The target is catechol-2,3-dioxygenase from Pseudomonadota.

Target sequence: MTPAIGHVALTVRDLPAMTAFYRDTLGLAPLGGDGETARLGAGGRTLLELRGDTAARPRDPRQAGLFHTAFLLPDRADLARWLRHAAENCVRLTGASDHGVSEAIYLDDPEGNGIEIYWDRPASEWQRDDDRIEMFTRRLDLDDLLSLADAPWQGAPEGSSVGHVHLQVGDLDRADGFFAGELALTRTFDGQGGAWYGWNGYHHHLAGNTWNSRGAGPRDPQMAGLAEVVIGDPRRAGQAITDPWGTRFRFV

Starting nanobody, numbered sequentially along the chain: DVQLQESGGGSVQAGGSLTLSCTASGLFIISSGMGWYRQAPGKERELIATIDIMDPPKYKDSVQGRFIITRDNTGDNTKSTVTLQMNRLKPEDTAVYYCNTRDLFRNEDTWGQGTRVTVSS

A model of the two together, with the target as the first chain:
């Protein structure tokens, strides 16, 4: 059994607007909900849960919590089709990078939660040294990528997943104790103010950084943003644990 | 718009040390790079050191082991401070030093105004 991210849950202040954004901009299909929640995903699989709370405080980018949710598309042509869709709909992007193991595009949702959309190069092409996996930051060749957009974007295809979650934390040593200890992740890469972790040789399922959050204590429980990371791990199903900053991890 | 503020230049005798600092604002950290260039009189501007979030620091051979580049991302994810610690300075290090940011997504560079470093014999 190989653990992986199942989905994330976000507390959102404007459930209708956020539901529309993830449906129309990212192409996640509605899978149900009620007046206070919405589930969205691909191929019948929930990738995102939105929990409405109009009384939640606005997200504070300096507190511990979500840096971005990373949606993994099955192949490069899917990413190309999404990029063309984003351009045609004037979607504001915050960045794009070639990381070696993947090509990634970044944006924010209407409430300021970070989003990455990416595809993975074949794992046979990744450069490995024991548990370490080479990653870097290079310019993404957008013209080359767009040349693969041979059909309109029709939503996130079956096989799409939450490939990883990137958290901002108050301290990287404490985060390592939790990620490697309680979540049994292997550290696969170290960056400037960040660390990347994976199960079973994936480049990363979880990352932590202190870029905005150095020294942050426990997060405000009434703030909008990341409510829960749900991990698919049948061996631990029914467990829930909380990191030093109050981020909840639930196993299914 | 990315804004840069450089500091730390000046004069020092050979063997001395100086520290240059550059604060960039308006920068998306995870898809950007920062570095230091220099331009000696009559020469082309040359890259001295780079530092990105995921890449280790990289140095031009002539400064390897003497210069140390570091990056501190304080405040929010739109600000970075990059420091160049220059040790065992030589007269050949005399130049105007420029901080540079690269927006890897927009393929755009932003340059500081430059700070003069003079190393006397």
């Amino acid at each position: 059994m190989t653990p992986a991210i199942g989905h994330v849950a976000l507390t959102v202040r404007d459930l209708p607007a956020m539901t529309a954004f993830y449906r129309d901009t990212l192409g996640l299909a509605p899978l149900g909900g009620d007046g206070e929640t919405a589930r969205l995903g691909a191929g019948g699989r929930t990738l995102l849960e939105l929990r409405g709370d109009t009384a939640a405080r606005p997200r504070d980018p300096r507190q511990a919590g979500l840096f971005h949710t990373a949606f993994l598309l099955p192949d490069r042509a899917d990413l190309a089709r999404w990029l063309r869709h984003a351009a045609e709909n004037c979607v504001r992007l915050t960045g794009a990078s070639d990381h070696g193991v993947s090509e990634a595009i970044y944006l924010d949702d209407p409430e300021g939660n970070g989003i990455e959309i990416y595809w993975d190069r074949p794992a046979s092409e990744w450069q490995r040294d024991d548990d370490r996996i080479e990653m870097f930051t290079r310019r993404l060749d957008l013209d080359d990528l767009l040349s693969l957009a041979d059909a309109p974007w029709q939503g996130a295809p079956e096989g799409s997943s939450v490939g990883h979650v990137h958290l901002q934390v108050g301290d990287l040593d404490r985060a390592d104790g939790f990620f490697a200890g309680e979540l049994a992740l292997t550290r696969t890469f170290d960056g400037q103010g960040g660390a990347w972790y994976g199960w079973n040789g994936y480049h990363h399922h979880l990352a932590g950084n202190t870029w905005n959050s150095r020294g942050a204590g426990p997060r405000d429980p009434q703030m909008a943003g990341l409510a829960e990371v749900v991990i698919g791990d049948p061996r631990r199903a029914g467990q829930a644990i909380t990191d030093p900053w109050g981020t909840r991890f639930r196993f299914v | 718009d990315v804004q840069l503020q450089e500091s730390g230049g000046g004069s020092v005798q050979a063997g001395g040390s100086l520290t240059l600092s550059c604060t960039a604002s308006g920068l998306f950290i995870i898809s950007s790079g920062m570095g230091w260039y220099r331009q000696a009189p009559g020469k082309e501007r040359e890259l001295i050191a780079t530092i990105d979030i995921m890449d280790p620091p990289k140095y031009k051979d002539s400064v390897q082991g003497r210069f140390i580049i570091t990056r501190d991302n304080t405040g929010d994810n739109t600000k970075s401070t990059v420091t160049l610690q220059m040790n065992r300075l030589k007269p050949e290090d005399t130049a105007v030093y420029y901080c540079n940011t690269r927006d890897l997504f927009r393929n755009e560079d932003t340059w500081g105004q430059g700070t003069r470093v003079t190393v006397s014999s």

All structures and binding outcomes described here come from computation, and none has been measured.

## Trial 1: Positions 54 and 105

The double substitution Met54→Thr/Phe105→Ile is predicted to bind far worse than the starting design. Met54, in CDR2, lies against target His99, Met135, Phe136, Phe189 and Trp196, while Phe105, in CDR3, covers target Leu93, Gly95, Ala96 and Leu142. Shorter, branched side chains probably fill these largely nonpolar sites poorly. The variant has no reliable pose, and the loss cannot be assigned to either substitution alone.

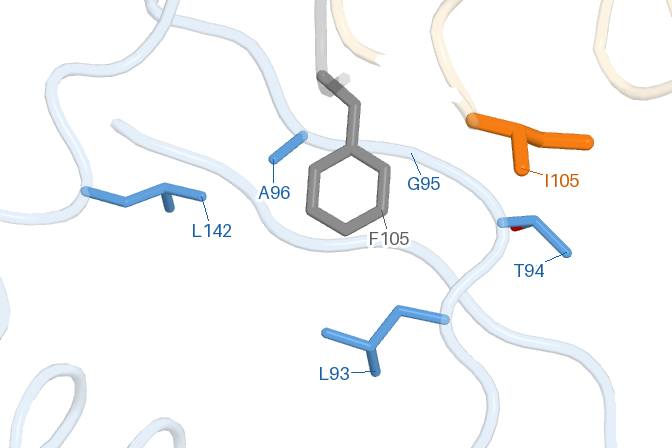
Phe105→Ile is laid onto the earlier pose near target Leu93, Gly95, Ala96 and Leu142, with the old side chain gray, the new one orange and target residues blue. Here and below, any dashes link polar atoms that lie close in one sampled model; the text counts only contacts that most of the models share.

## Trial 2: Position 31

Ser31→Asn, in CDR1, leaves computed binding about the same. Asparagine keeps serine's contact with target Gly95 and adds hydrogen bonds to target Ser97 and the Ala96 backbone. Elsewhere, binder Ile30 gains target Phe67 and binder Asn77 loses target Asn212. The new bonds may only repay the cost of taking an amide out of water. The starting design remains the running best.

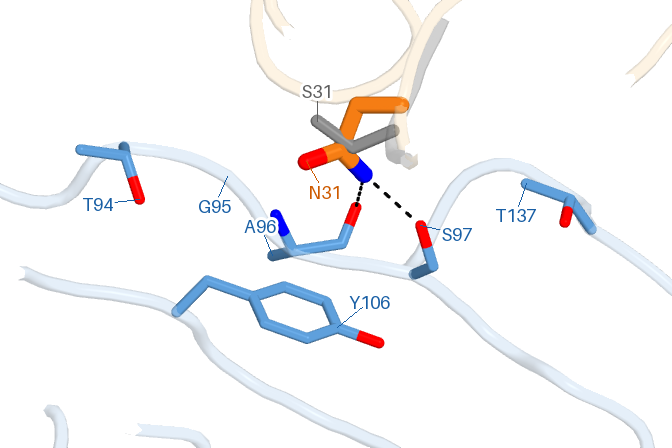
Ser31→Asn is shown beside target Gly95, Ala96 and Ser97.

## Trial 3: Position 31

With Ser31→Phe, computed binding drops sharply and no dependable pose emerges. Serine sits against target Gly95, and so close to the target's backbone there is probably room for asparagine but not for an aromatic ring. Ser31 stays.

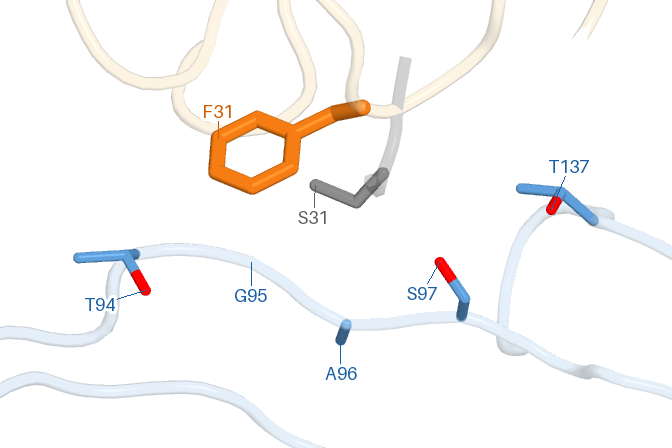
Ser31→Phe is laid onto the earlier pose near target Gly95, Ala96 and Ser97.

## Trial 4: Position 52

Asp52→Thr, in CDR2, is predicted to boost binding. Aspartate only grazes target Thr137 and Gln192, whereas threonine settles against Thr137. Binder Ile30 also gains contact with target Phe67, and binder Asp55 forms a hydrogen bond to the target's Thr137 backbone. A neutral side chain with a methyl group plausibly suits this spot better than a charge with no partner. This variant becomes the running best.

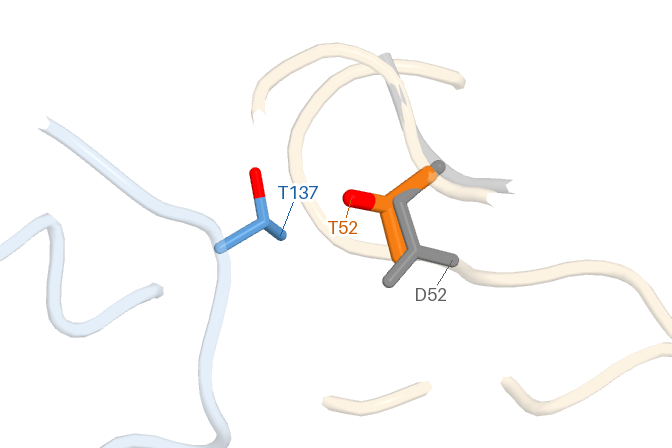
Asp52→Thr is shown with target Thr137.

## Trial 5: Position 28

Phe28→Tyr, in CDR1, ranks about level with the running best. Both rings rest on target Thr94, Gly95 and Tyr106. The ring appears to do the work, since the added hydroxyl finds no hydrogen bond to the target. Phe28 is retained.

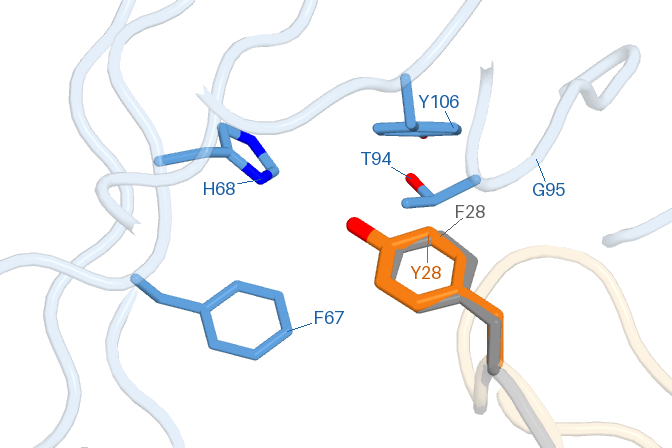
Phe28→Tyr is shown among target Thr94, Gly95 and Tyr106.

## Trial 6: Position 31

Ser31→Arg is predicted to diminish binding greatly. Serine now touches both Gly95 and Ala96 of the target, but the arginine variant cannot be placed with confidence. Arginine and phenylalanine differ in chemistry yet fare alike, which points to bulk as the shared problem. The substitution is dropped.

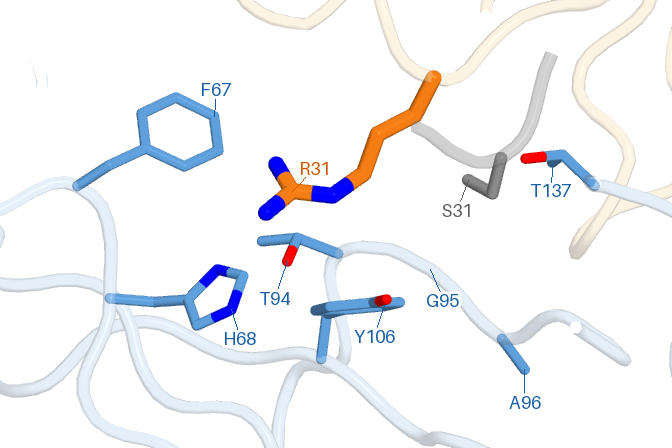
Ser31→Arg is shown near target Thr94, Gly95 and Ala96.

## Trial 7: Position 54

Met54→Glu ranks far worse and yields no trustworthy pose. Methionine's flexible, nonpolar chain fits among target His99, Met135, Phe136, Phe189 and Trp196. Glutamate has similar reach but would probably bury a charge in this mostly aromatic pocket. Here a change at position 54 alone is enough for a large predicted loss, and Met54 stays.

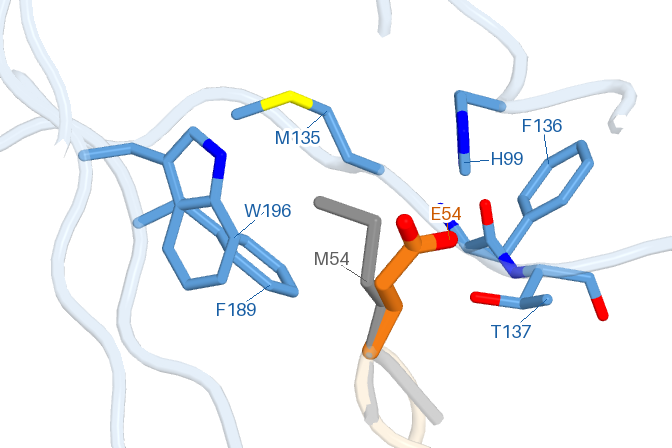
Met54→Glu is laid onto the earlier pose among target His99, Met135, Phe136, Phe189 and Trp196.

## Trial 8: Positions 32 and 104

Computed binding falls steeply with Ser32→Leu/Leu104→Gln. Ser32, in CDR1, scarcely reaches target Thr137, while Leu104, in CDR3, lies along target Thr137, Arg138 and Arg139. Added bulk at 32 could disturb the loop, and an amide at 104 could weaken nonpolar packing. With no reliable pose and both substitutions made at once, these explanations cannot be separated. Neither substitution is kept.

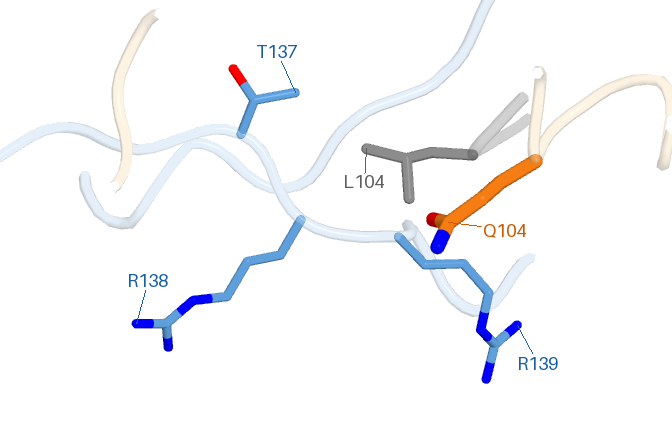
Leu104→Gln is shown beside target Thr137, Arg138 and Arg139.

## Trial 9: Position 55

The variant carrying Asp55→Glu, in CDR2, is predicted to bind worse. Aspartate touches target Phe136 and hydrogen-bonds to the backbone of target Thr137. Glutamate keeps the Phe136 contact and makes a salt bridge with target Arg138, but loses the backbone bond. The extra methylene probably carries the carboxylate out of position, and the salt bridge does not seem to compensate. The running best keeps Asp55.

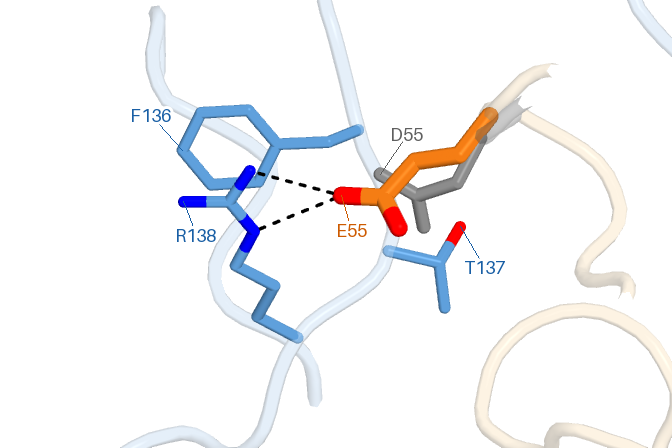
Asp55→Glu is shown with target Phe136, Thr137 and Arg138.

## Trial 10: Position 51

Ile51→Val, in CDR2, makes little difference to computed binding. Isoleucine touches target Gln192, while the shorter valine has no persistent contact with the target. That contact therefore seems to contribute little. With nothing gained, Ile51 remains.

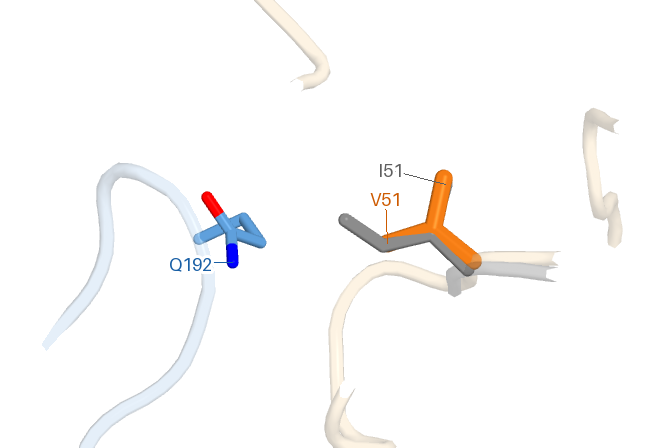
Ile51→Val is shown near target Gln192.

## Trial 11: Position 32

Ser32→Phe ranks worse than the running best. Serine only brushes target Thr137, and phenylalanine finds no lasting partner on the target. Binder Ser31 gains hydrogen bonds to target Ser97 and the Ala96 backbone, but binder Ile30 loses its backbone bond to Ser97. The ring may shift CDR1 without adding packing of its own, and it is not carried forward.

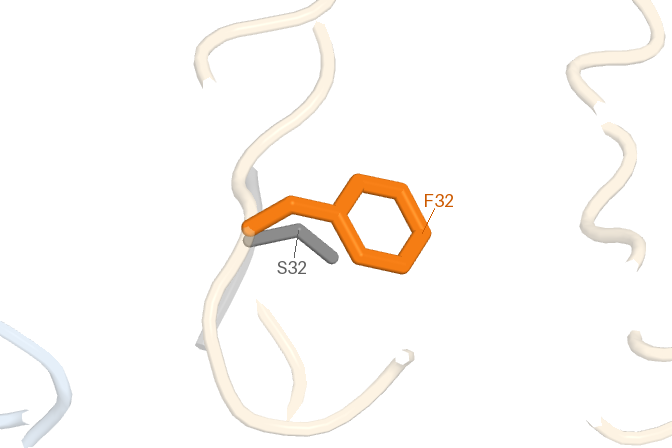
Ser32→Phe is shown with no target residue close enough to be drawn.

## Trial 12: Position 104

Computed binding goes down with Leu104→Thr. Threonine keeps leucine's contacts with target Arg138 and Arg139, gives up Thr137, and hydrogen-bonds to target Ser97 and the Ala96 backbone. Meanwhile, binder Ile30 loses target Phe67 and its backbone bond to Ser97, and binder Ser31 loses target Gly95. The new polar contacts apparently come at the expense of CDR1's fit, so Leu104 is retained.

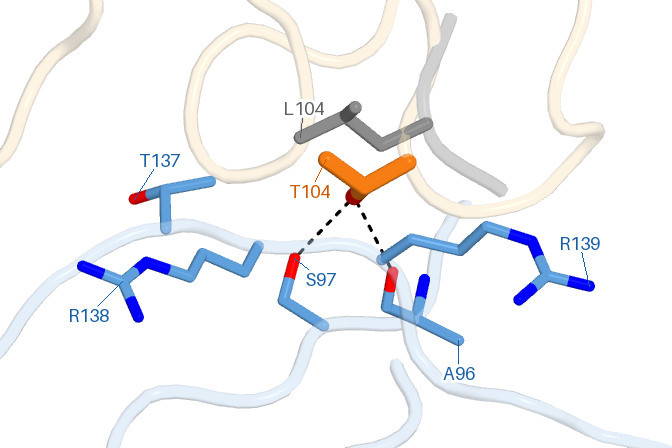
Leu104→Thr is shown with target Ala96, Ser97, Thr137, Arg138 and Arg139.

## Trial 13: Position 57

Pro57→Ile, in CDR2, is predicted to bind better. Proline makes no sustained contact with the target, whereas isoleucine reaches target Gln192. Binder Phe28 trades target Gly95 for Phe67, and framework Asn73 gains a backbone-to-backbone hydrogen bond with target Trp211 and contact with target Asn212. The benefit may come from the added packing, from releasing proline's constraint on the loop, or from both. Ile57 joins Thr52 in the running best.

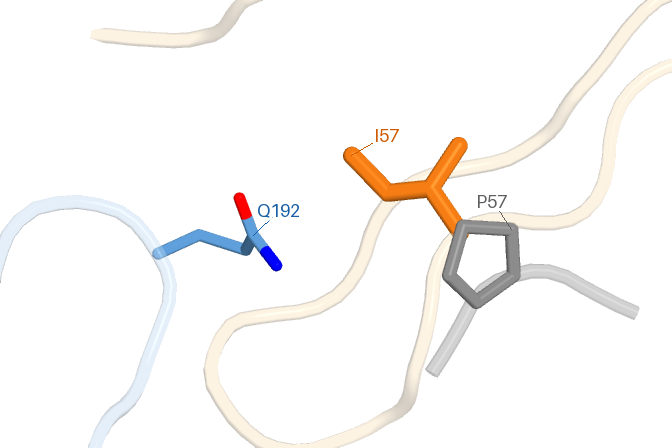
Pro57→Ile is shown beside target Gln192.

## Trial 14: Position 29

A large fall in computed binding follows Ile29→Ala, in CDR1. Isoleucine leans on target Trp211, which alanine no longer reaches. Binder Phe28, Ser31 and Ile57 also lose target Thr94, Ala96 and Gln192, respectively, although binder Phe105 picks up Thr94. These scattered losses suggest that Ile29 braces the pose as well as covering the tryptophan. It stays in place.

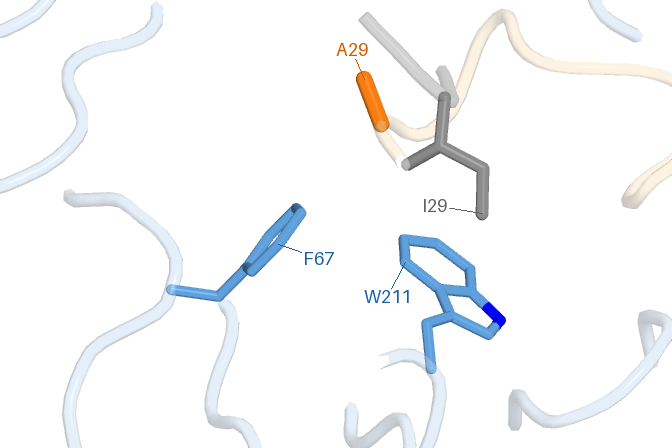
Ile29→Ala is shown near target Phe67 and Trp211.

## Trial 15: Position 30

Ile30→Trp, in CDR1, is predicted to bind much worse. Isoleucine nestles against target Phe67, Tyr106 and Trp211, and its backbone hydrogen-bonds to target Ser97. Tryptophan keeps Phe67 and Tyr106 and adds target His68, but loses Trp211 and the hydrogen bond. Binder Phe28, Ser31 and Thr52 also lose contacts. The rigid double ring is probably too large to sit here without displacing the loop, and the running best is unchanged.

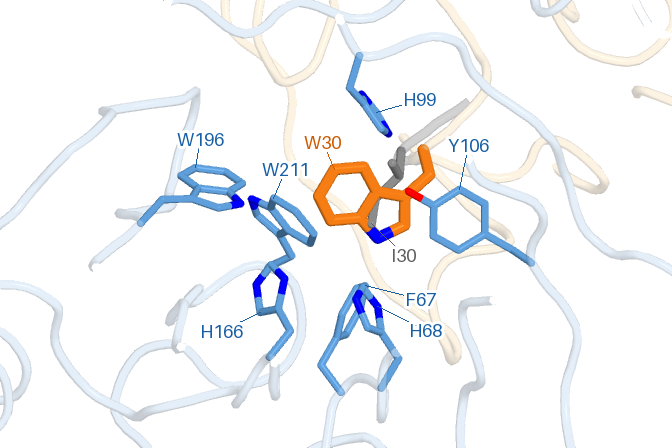
Ile30→Trp is shown among target Phe67, His68, Tyr106 and Trp211.

## Trial 16: Positions 30 and 55

Computed binding goes up with Ile30→Met/Asp55→Asn. Methionine gives up target Phe67 but preserves the packing on target Tyr106 and Trp211 and the backbone bond to target Ser97. Asparagine keeps the hydrogen bond to the target's Thr137 backbone and bonds through its own backbone to target Gln192. It loses the contact with target Phe136 and the salt bridge that Asp55 makes with target Arg138 in the running best.

Nearby, binder Met54 gains a backbone bond to target Gln192. Binder Ile53 shifts its backbone bond from target Gln192 to Thr137, packs against Gln192 and leaves target Trp196. Methionine's flexibility and asparagine's aspartate-like length may both help the loops settle, but neither substitution is tested alone. Both are carried forward.

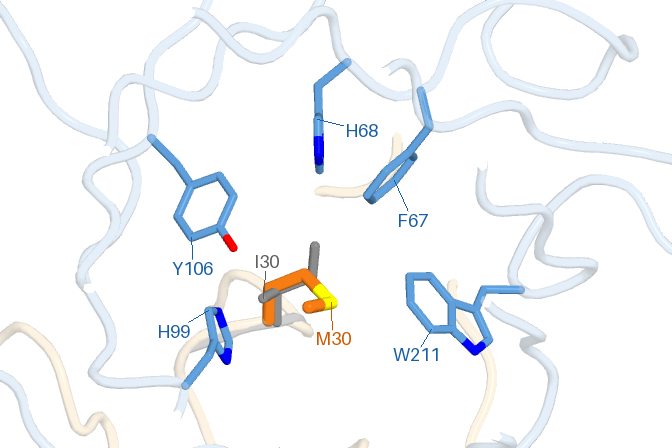
Ile30→Met is shown among target Phe67, Tyr106 and Trp211.

## The final design

The best design overall carries Ile30→Met/Asp52→Thr/Asp55→Asn/Pro57→Ile. It is predicted to bind far better than the starting nanobody, and its interface is modelled with confidence.

Final sequence: DVQLQESGGGSVQAGGSLTLSCTASGLFIMSSGMGWYRQAPGKERELIATITIMNPIKYKDSVQGRFIITRDNTGDNTKSTVTLQMNRLKPEDTAVYYCNTRDLFRNEDTWGQGTRVTVSS

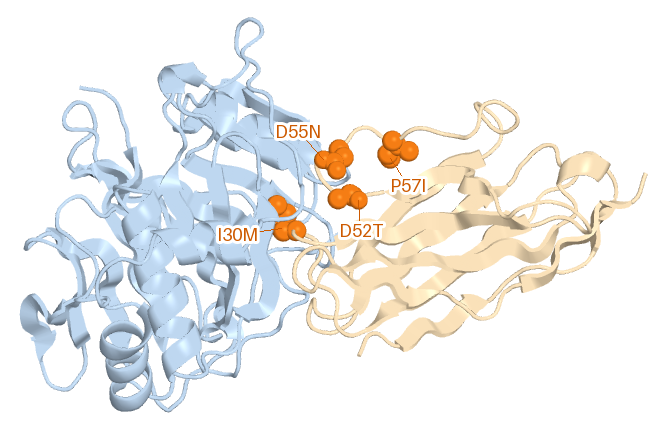
The whole final complex is shown with the target pale blue, the binder pale orange and the side chains that differ from the start as orange spheres.

## What this target wants from a binder

The predictions favor nonpolar side chains that fit the target's aromatic surfaces. Binder Met54 fills the pocket around target Phe136, Phe189 and Trp196. In CDR1, an aromatic ring at 28, isoleucine at 29 and methionine or isoleucine at 30 together cover target Phe67, Tyr106 and Trp211. In CDR3, Leu104 lies along target Thr137 to Arg139, and Phe105 covers the patch around target Leu93 and Leu142, though its contribution is never isolated.

Around target Thr137 and Gln192, the predictions favor threonine at binder position 52, isoleucine at 57, and a side chain at 55 short enough to hydrogen-bond to the Thr137 backbone. The framework adds polar contacts, including binder Asp72 with target Arg214 and binder Asn73 with target Trp211, which no substitution tests directly.

The predictions disfavor bulk at binder positions 31 and 32, tryptophan at 30, trimming Ile29 to alanine, a negative charge at 54 and a small polar residue at 104. An added hydrogen bond or salt bridge is no guarantee of better computed binding, especially when it displaces existing packing or backbone bonds.